The binder covered a patch of strands and an adjoining loop on the glycine cleavage system H protein of Leptospira borgpetersenii serovar Hardjo-bovis. Exposed hydrophobic side chains sat there among acidic ones, with a helix at one edge.

Target sequence: MAETQAPAGYLFSEKHEWVKVEGDTALIGISDFAQSALGDIVFVDLPKSGKTVKQFETFGTIESVKAAEDLYAPVGGEVIESNSALSKNPGDVNSKPFDSWMIKVKGFSTSELEKLLSPEKYKALVAKLE

Starting minibinder, 87 residues: MSYEERIRRLLRWAAREFEGVEDREFLRLLEEVMRAESNGEILERMAELLYYAEQHNEEAAEIAKEYVRAILALIIGEAEEEARRRR

Co-folded model of the target and the binder:
């Protein structure tokens, strides 16, 4: 019963998306638990730069061999960049989930961050699912 | 969603990438992909589109390859799942 990965410096939603704040931007991706549950990732559909996303609403879609799932924004804001490297190498989400950011957003608020789970609370959440 | 629905959605997403393309032969070949009725026909029409695109529009060819890879993975996944059900 291995403990799920939840690196320091990240915050988490209950939908298994992570946030890493870098200055005035937030990087967003999915956790190791999420990629493991999905299996081999074959495609990600991500929004264009300039699009506004809202906290806890969909920002894109991820496709594995066995399933497609919606991606939910852990914080809202304006998308300033989507990670085009994942179009070419979607399997990076499987092999290095915490380095494989999907979108960068600006304009999120401190109050939105306060609704997210710390690494320890996220580990506790995942432990109850297993 | 069924594999068929997921494959059709990927095809629609691919077509969206090419909304600005003005090359009529490319668009005709893309339409043939969109009208394909079986997995085999989808793959055949995508191969024809890719062959044309590699000769005429390298950027479009590179984008199309990303979708071909995903669609092929789903077609193989569907076939493998069907084989497991027959055990």
């Amino acid at each position: 019963m291995a403990e799920t990965q939840a690196p320091a410096g990240y915050l988490f939603s209950e939908k298994h998306e992570w946030v890493k704040v870098e200055g005035d931007t937030a990087l967003i991706g999915i956790s190791d638990f999420a990629q493991s549950a999905l299996g081999d990732i074959v495609f990600v559909d991500l929004p264009k730069s300039g699009k506004t996303v809202k906290q806890f609403e969909t920002f894109g879609t991820i496709e594995s061999v066995k399933a497609a799932e919606d991606l939910y924004a852990p914080v809202g804001g304006e998308v300033i960049e989507s990670n085009s490297a994942l179009s070419k190498n979607p399997g990076d989400v499987n092999s290095k989930p915490f380095d494989s950011w999907m979108i960068k957003v600006k304009g999120f608020s401190t109050s939105e961050l306060e609704k997210l789970l710390s690494p320890e609370k996220y580990k506790a959440l995942v432990a109850k699912l297993e | 969603m069924s594999y068929e629905e997921r494959i059709r959605r990927l095809l629609r997403w691919a077509a969206r990438e090419f909304e600005g393309v003005e090359d009529r032969e490319f668009l005709r070949l893309l339409e043939e992909v969109m009208r394909a009725e079986s997995n085999g026909e989808i793959l055949e029409r995508m191969a024809e589109l890719l062959y044309y695109a590699e000769q005429h529009n390298e950027e479009a060819a590179e984008i199309a390859k990303e979708y071909v890879r995903a669609i092929l993975a789903l077609i193989i996944g569907e076939a493998e799942e069907e084989a497991r059900r027959r055990r």

All structures and changes in binding were computed from predicted complexes, not measured.

Binder helix 1 laid L10 and W13 against target F43, paired R6 and R9 with target E63, and paired R16 with target D45. Binder Y3 and R6 hydrogen-bonded to the backbone around target V65, while helix 4 covered target V42, F43, V65 and S87. Each mutant was built on the working design, the best sequence up to that point.

## Mutant 1: L10K

Computationally, the binder carrying L10K bound far less favorably than the starting design. The leucine had rested on target F43, and with lysine no reliable complex emerged. Burying a charge against that ring was probably too costly.

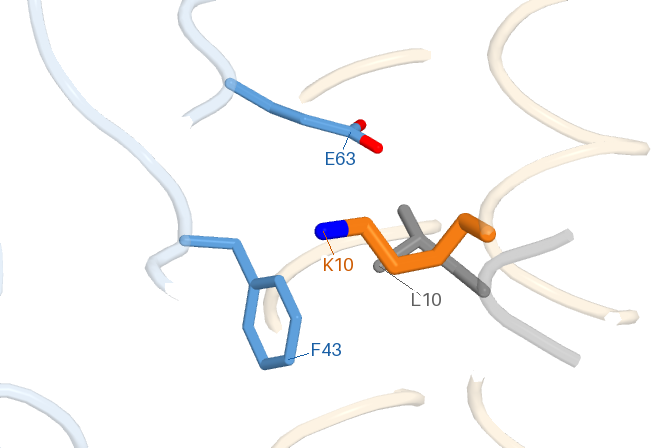
L10K near target F43 and E63, with the old side chain gray, the new one orange and target residues blue. Each close-up shows one of several predicted models, with close polar atoms joined by dashes; some don't hold up in repeat predictions, and the text doesn't count them.

## Mutant 2: L10M

With L10M, the binder was predicted to perform much like the working design. Methionine kept the contact with target F43 and also reached E63, as binder W13 now did. A flexible hydrophobic chain seemed acceptable here, but without a clear gain leucine stayed.

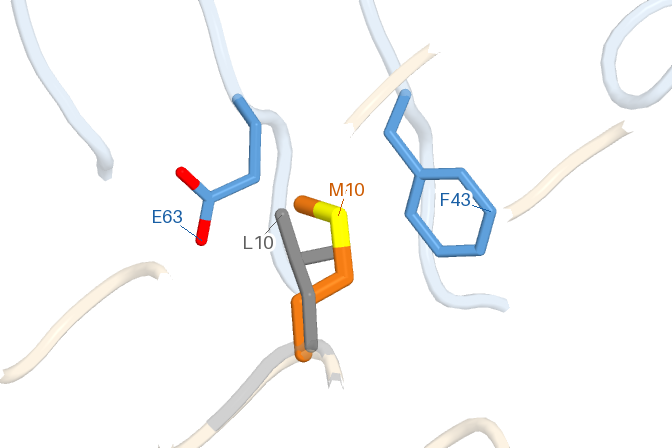
L10M beside target F43 and E63.

## Mutant 3: Y3F

Once Y3F was introduced, the modelled interaction weakened sharply. The tyrosine had hydrogen-bonded to the backbone of target V65, and the mutant could not be placed with confidence. Phenylalanine lacks only the hydroxyl, so that group likely anchored the start of helix 1.

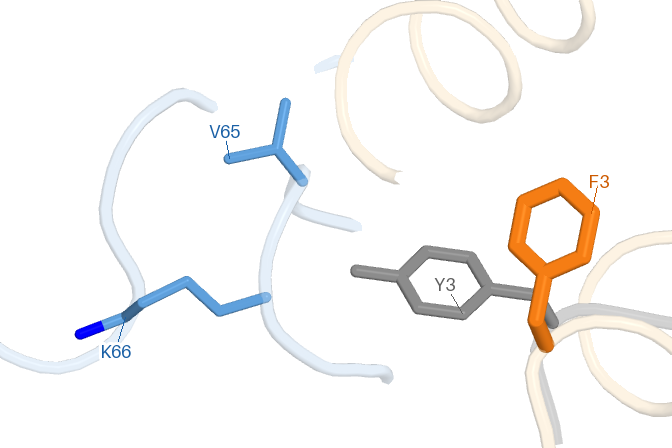
Y3F beside target V65 and K66.

## Mutant 4: R6H+L74I

For R6H+L74I, predicted binding was far worse, with no dependable arrangement of the two chains. Binder R6 had paired with target E63 and hydrogen-bonded to the backbone from S64 to A67, while binder L74 touched target V65. Histidine, shorter and mostly neutral, probably could not sustain that network, though the two changes were not separated.

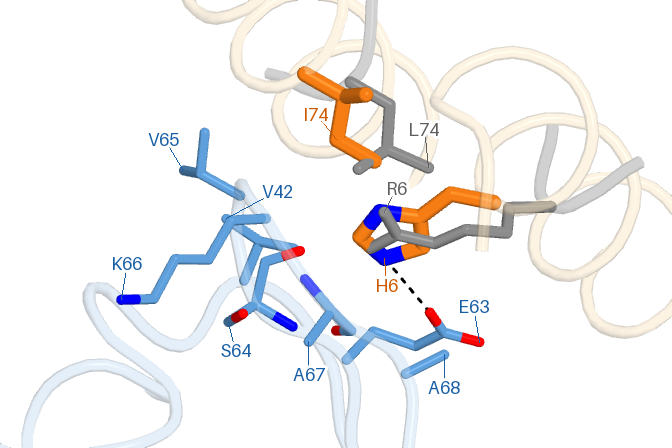
R6H+L74I with target V42 and E63 through A68.

## Mutant 5: A70F

Taken alone, A70F appeared to disfavor binding strongly in the model. This helix 4 alanine had fitted against target V42 and F43, and the mutant's placement was uncertain. The helix probably lay too close to the target to admit a ring.

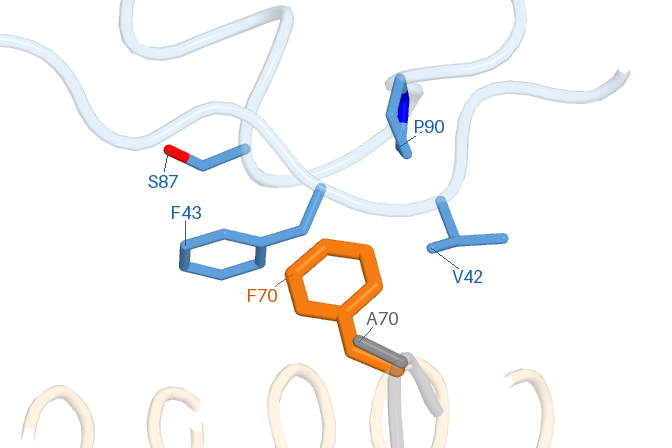
A70F laid onto the earlier design's pose, with target V42, F43, S87 and P90.

## Mutant 6: L74V

Versus the working design, still the starting sequence, L74V was predicted to bind far worse. Leucine had reached from helix 4 to target V65, whereas valine gave no trustworthy complex. Its shorter reach, or the poor fit of a beta-branched residue in a helix, may have been responsible.

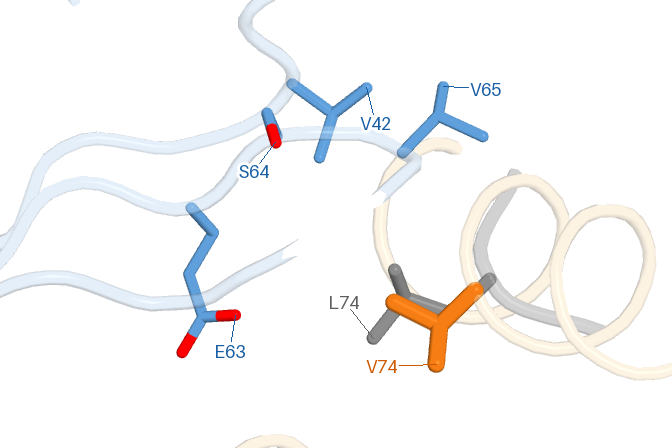
L74V with target V42, E63, S64 and V65.

## Mutant 7: E66D

Computationally, E66D bound more favorably, and it entered the working design. Glutamate on helix 4 had leaned on target S87. Aspartate kept that contact and added packing and a salt bridge with target K88. Binder E62 also gained a salt bridge and a backbone hydrogen bond to K88, suggesting that the shorter acid let the lysine settle between both carboxylates.

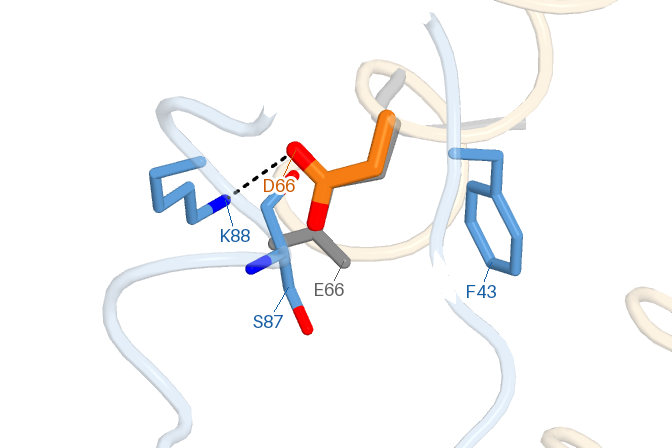
E66D with target F43, S87 and K88.

## Mutant 8: G77A

With G77A, the binder outperformed the working design in the prediction, and the change was kept. Both residues only grazed target V65, and binder R6 lost its hydrogen bond to that residue's backbone, so the contacts did not explain the gain. Alanine may have steadied helix 4.

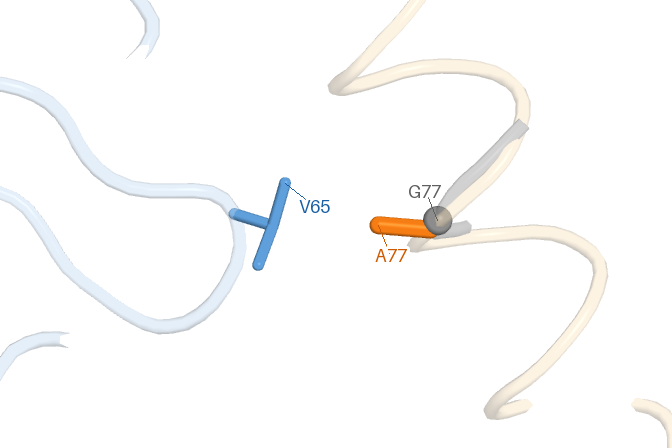
G77A near target V65.

## Mutant 9: W13V

After W13V, the computed interaction weakened. Tryptophan had stretched from helix 1 across target F43, D45 and T61, while valine touched only D45. The broad ring seemed valuable for covering the strands, and it stayed.

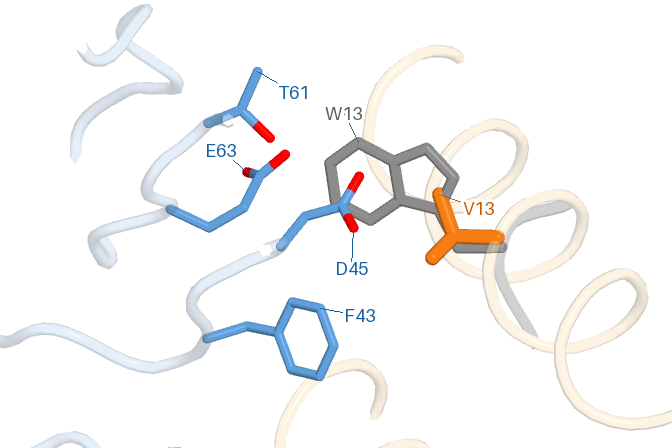
W13V with target F43, D45, T61 and E63.

## Mutant 10: E62D

The E62D mutant was predicted to bind better and became the working design. On helix 4, aspartate made the same salt bridge and backbone hydrogen bond to target K88 as glutamate had. The contacts offered no explanation, although a shorter side chain may lose less freedom on pairing.

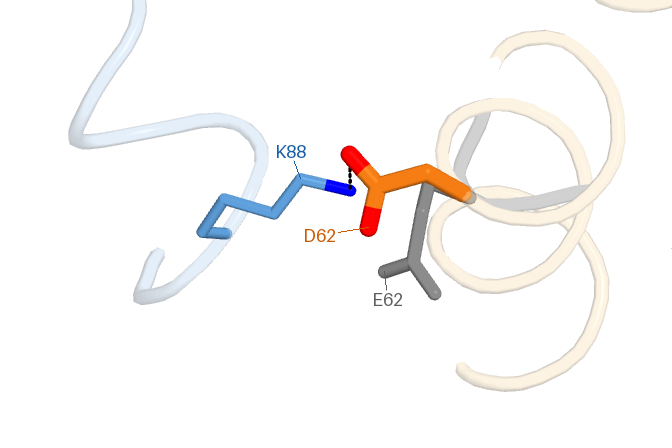
E62D beside target K88.

## Mutant 11: L10V+R16Y+Y67G+L74N

Taken together, L10V+R16Y+Y67G+L74N appeared to disfavor binding heavily, and no reliable complex was predicted. Binder L10 and Y67 had both touched target F43, R16 had paired with target D45, and L74 by then only brushed the target. Lost hydrophobic cover, a lost charge pair and glycine within a helix could each have contributed.

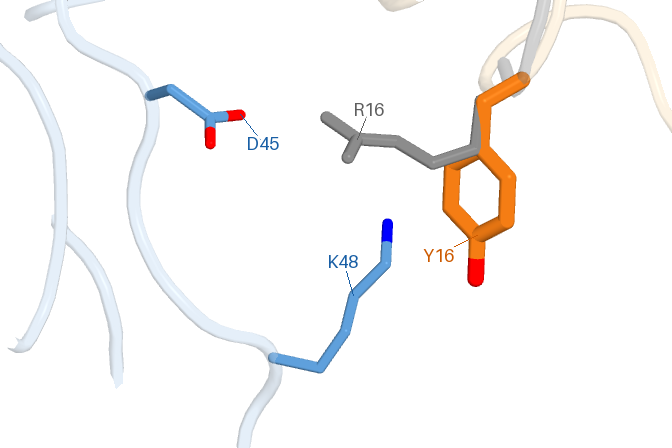
R16Y from this mutant, laid onto the earlier design's pose, with target D45 and K48.

## Mutant 12: D66A

Against the working design, D66A bound far worse in the model. Alanine still touched target S87 but lost the packing and salt bridge with K88, and binder D62 lost both its links to that lysine. In this background, D66 apparently held the whole charged cluster together.

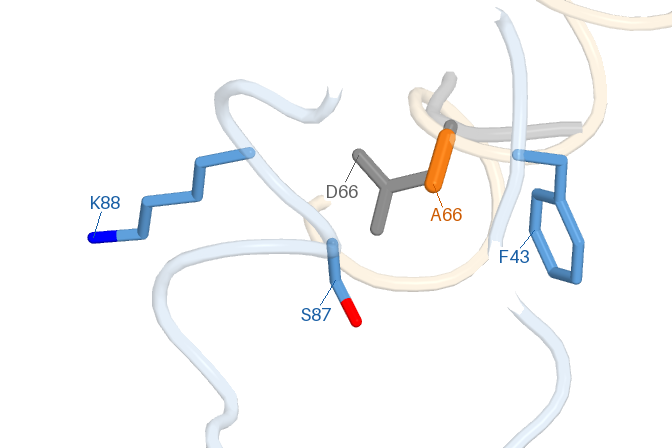
D66A with target F43, S87 and K88.

## Mutant 13: D66R

The binder carrying D66R was computed to bind much less favorably, so aspartate remained. Like alanine, arginine kept only the contact with target S87, and binder D62 again let go of target K88. A positive side chain could not stand in as the lysine's partner and may have repelled it.

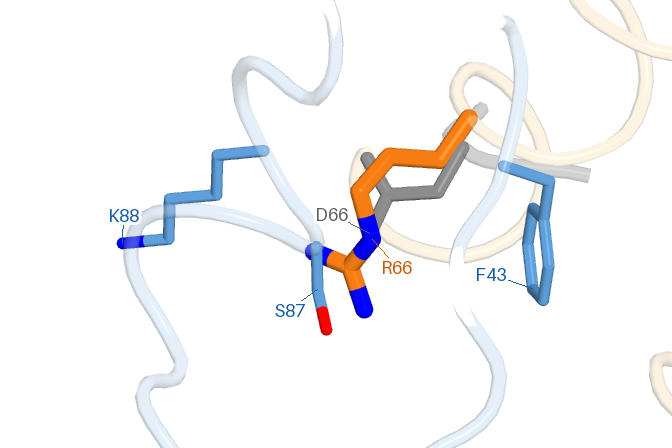
D66R with target F43, S87 and K88.

## Mutant 14: E17D

With E17D, predicted performance roughly matched the working design, and the change was not kept. Neither acid made a lasting contact with the target from this helix 1 position, consistent with the neutral result.

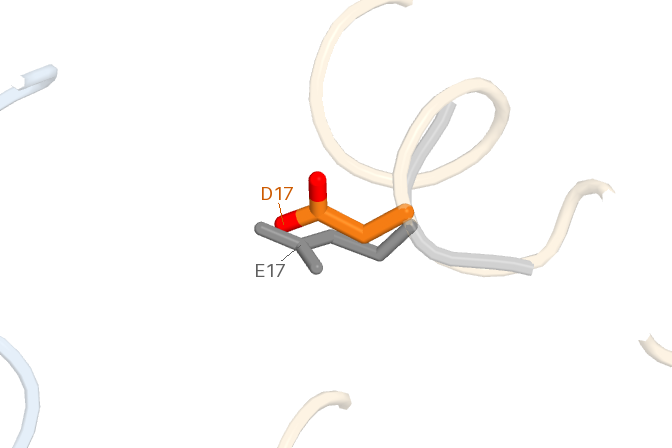
E17D, with no target residue close enough to draw.

## Mutant 15: R6D+L10D+R16V+L74H

Once R6D+L10D+R16V+L74H was introduced, the modelled interaction weakened greatly and the binder's position became uncertain. The changes removed the arginines paired with target E63 and D45, put an acid where leucine had covered target F43, and replaced the lightly touching binder L74. Repulsion from the acidic surface was plausible, but no single change could be blamed.

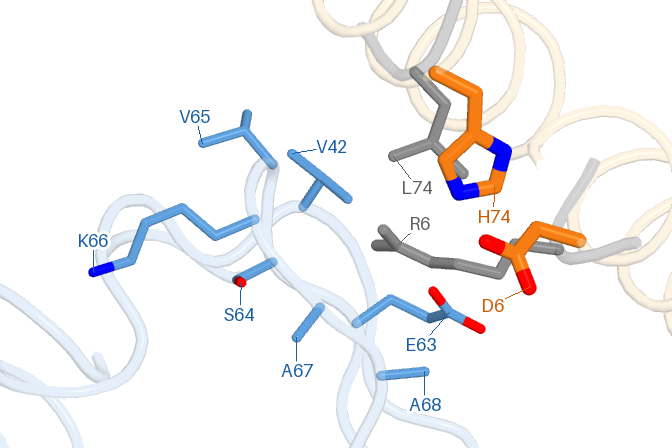
R6D+L74H from this mutant, laid onto the earlier design's pose, with target V42 and E63 through A68.

## Mutant 16: K65L

For K65L, predicted binding was about the same, and lysine stayed. Neither side chain engaged the target steadily from this helix 4 position. Binder R69 came close to target K88, bringing two positive charges together without an evident net cost.

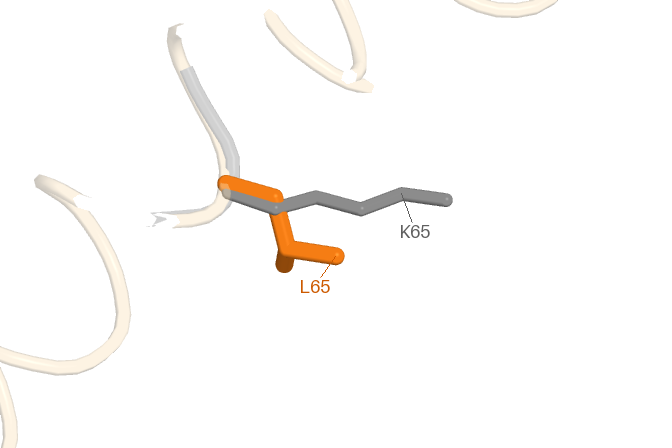
K65L, with no target residue near enough to show.

## Mutant 17: E17D+E37R+D66A+R69D

As a set, E17D+E37R+D66A+R69D appeared to favor binding in the model, and all four changes were carried forward. Binder D17 now grazed target K48, while loop position 37 still had no steady target contact. Binder A66 kept target S87 but lost K88, and D62 lost its backbone hydrogen bond to that lysine while keeping the salt bridge. Binder R69 had brushed target S87 and K88, whereas D69 made no lasting contact.

D66A alone had been very damaging, so its companions evidently compensated. Replacing a positive charge near target K88 with a negative one may have made D66 dispensable, but R69D was never tested alone, and the contacts did not account for the gain.

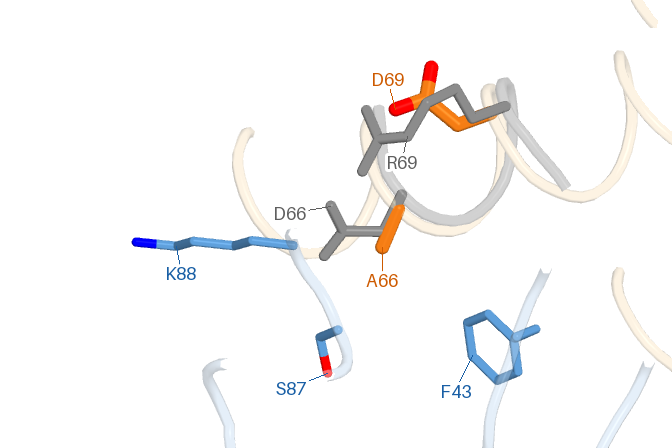
D66A+R69D from this mutant, with target F43, S87 and K88.

## Mutant 18: W13K

Versus the working design, W13K was predicted to bind far worse and was dropped. Lysine formed a salt bridge with target D45 but gave up the tryptophan's contacts with F43 and T61, and binder R16 lost its own bridge to D45. One charge pair seemingly just displaced another while, as with valine, the ring's coverage disappeared.

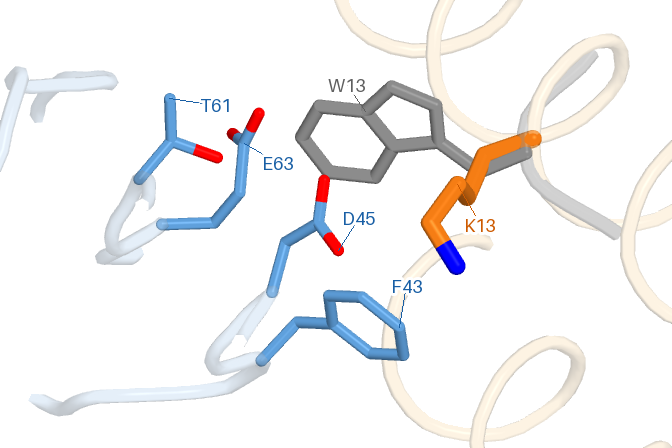
W13K with target F43, D45, T61 and E63.

## Mutant 19: L10M+A14M

Computationally, L10M+A14M bound more favorably than the working design, and both changes were kept. Binder M10 again retained target F43 and added E63, which binder W13 also reached. Position 14 on helix 1 had no steady target contact before or after. Since L10M alone had been neutral in an earlier background, M14 may have helped through packing within the binder, but it was not tested separately.

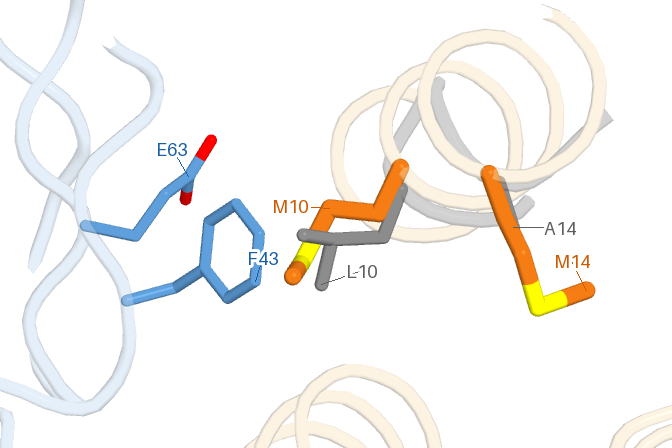
L10M+A14M with target F43 and E63.

## The resulting design

Mutant 19 was the best overall, with a confidently modelled interface and far better predicted binding than the start. It carried L10M+A14M+E17D+E37R+E62D+E66A+R69D+G77A.

Final sequence: MSYEERIRRMLRWMARDFEGVEDREFLRLLEEVMRARSNGEILERMAELLYYAEQHNEEAADIAKAYVDAILALIIAEAEEEARRRR

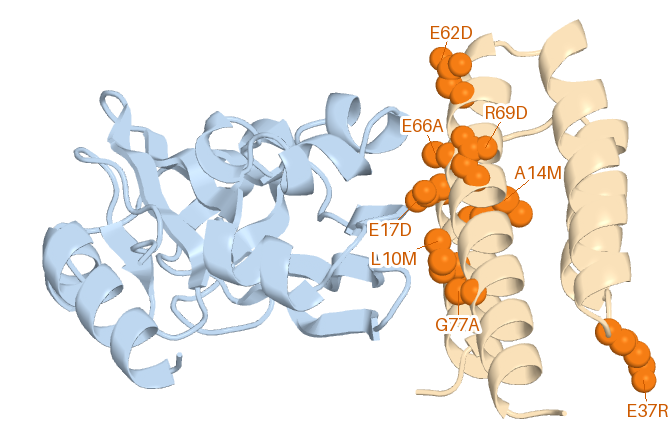
The final complex, with the target pale blue, the binder pale orange and side chains that differ from the start as orange spheres.

## What the target wanted

The predictions favored hydrophobic cover over target V42 and F43: leucine or methionine at binder position 10, the broad ring of W13, and a small residue at 70. Binder Y67 and A73 completed this patch, though neither was probed alone.

Around it, the favored designs held the target's loop and flanking backbone with the Y3 hydroxyl and R6, and met target E63 and D45 with binder R6, R9 and R16. Short acids suited the target's lysines. Binder D17 paired with target K48 in the final model, and aspartates at 62 and 66 each improved predicted binding beside target K88. That arrangement depended on context, as the final interface had no steady K88 contact.

The predictions argued against lysine at 10 or 13, a small residue at 13, bulk at 70, valine at 74 and loss of the hydroxyl at 3. They also disfavored removing the acid at 66 without compensating changes elsewhere.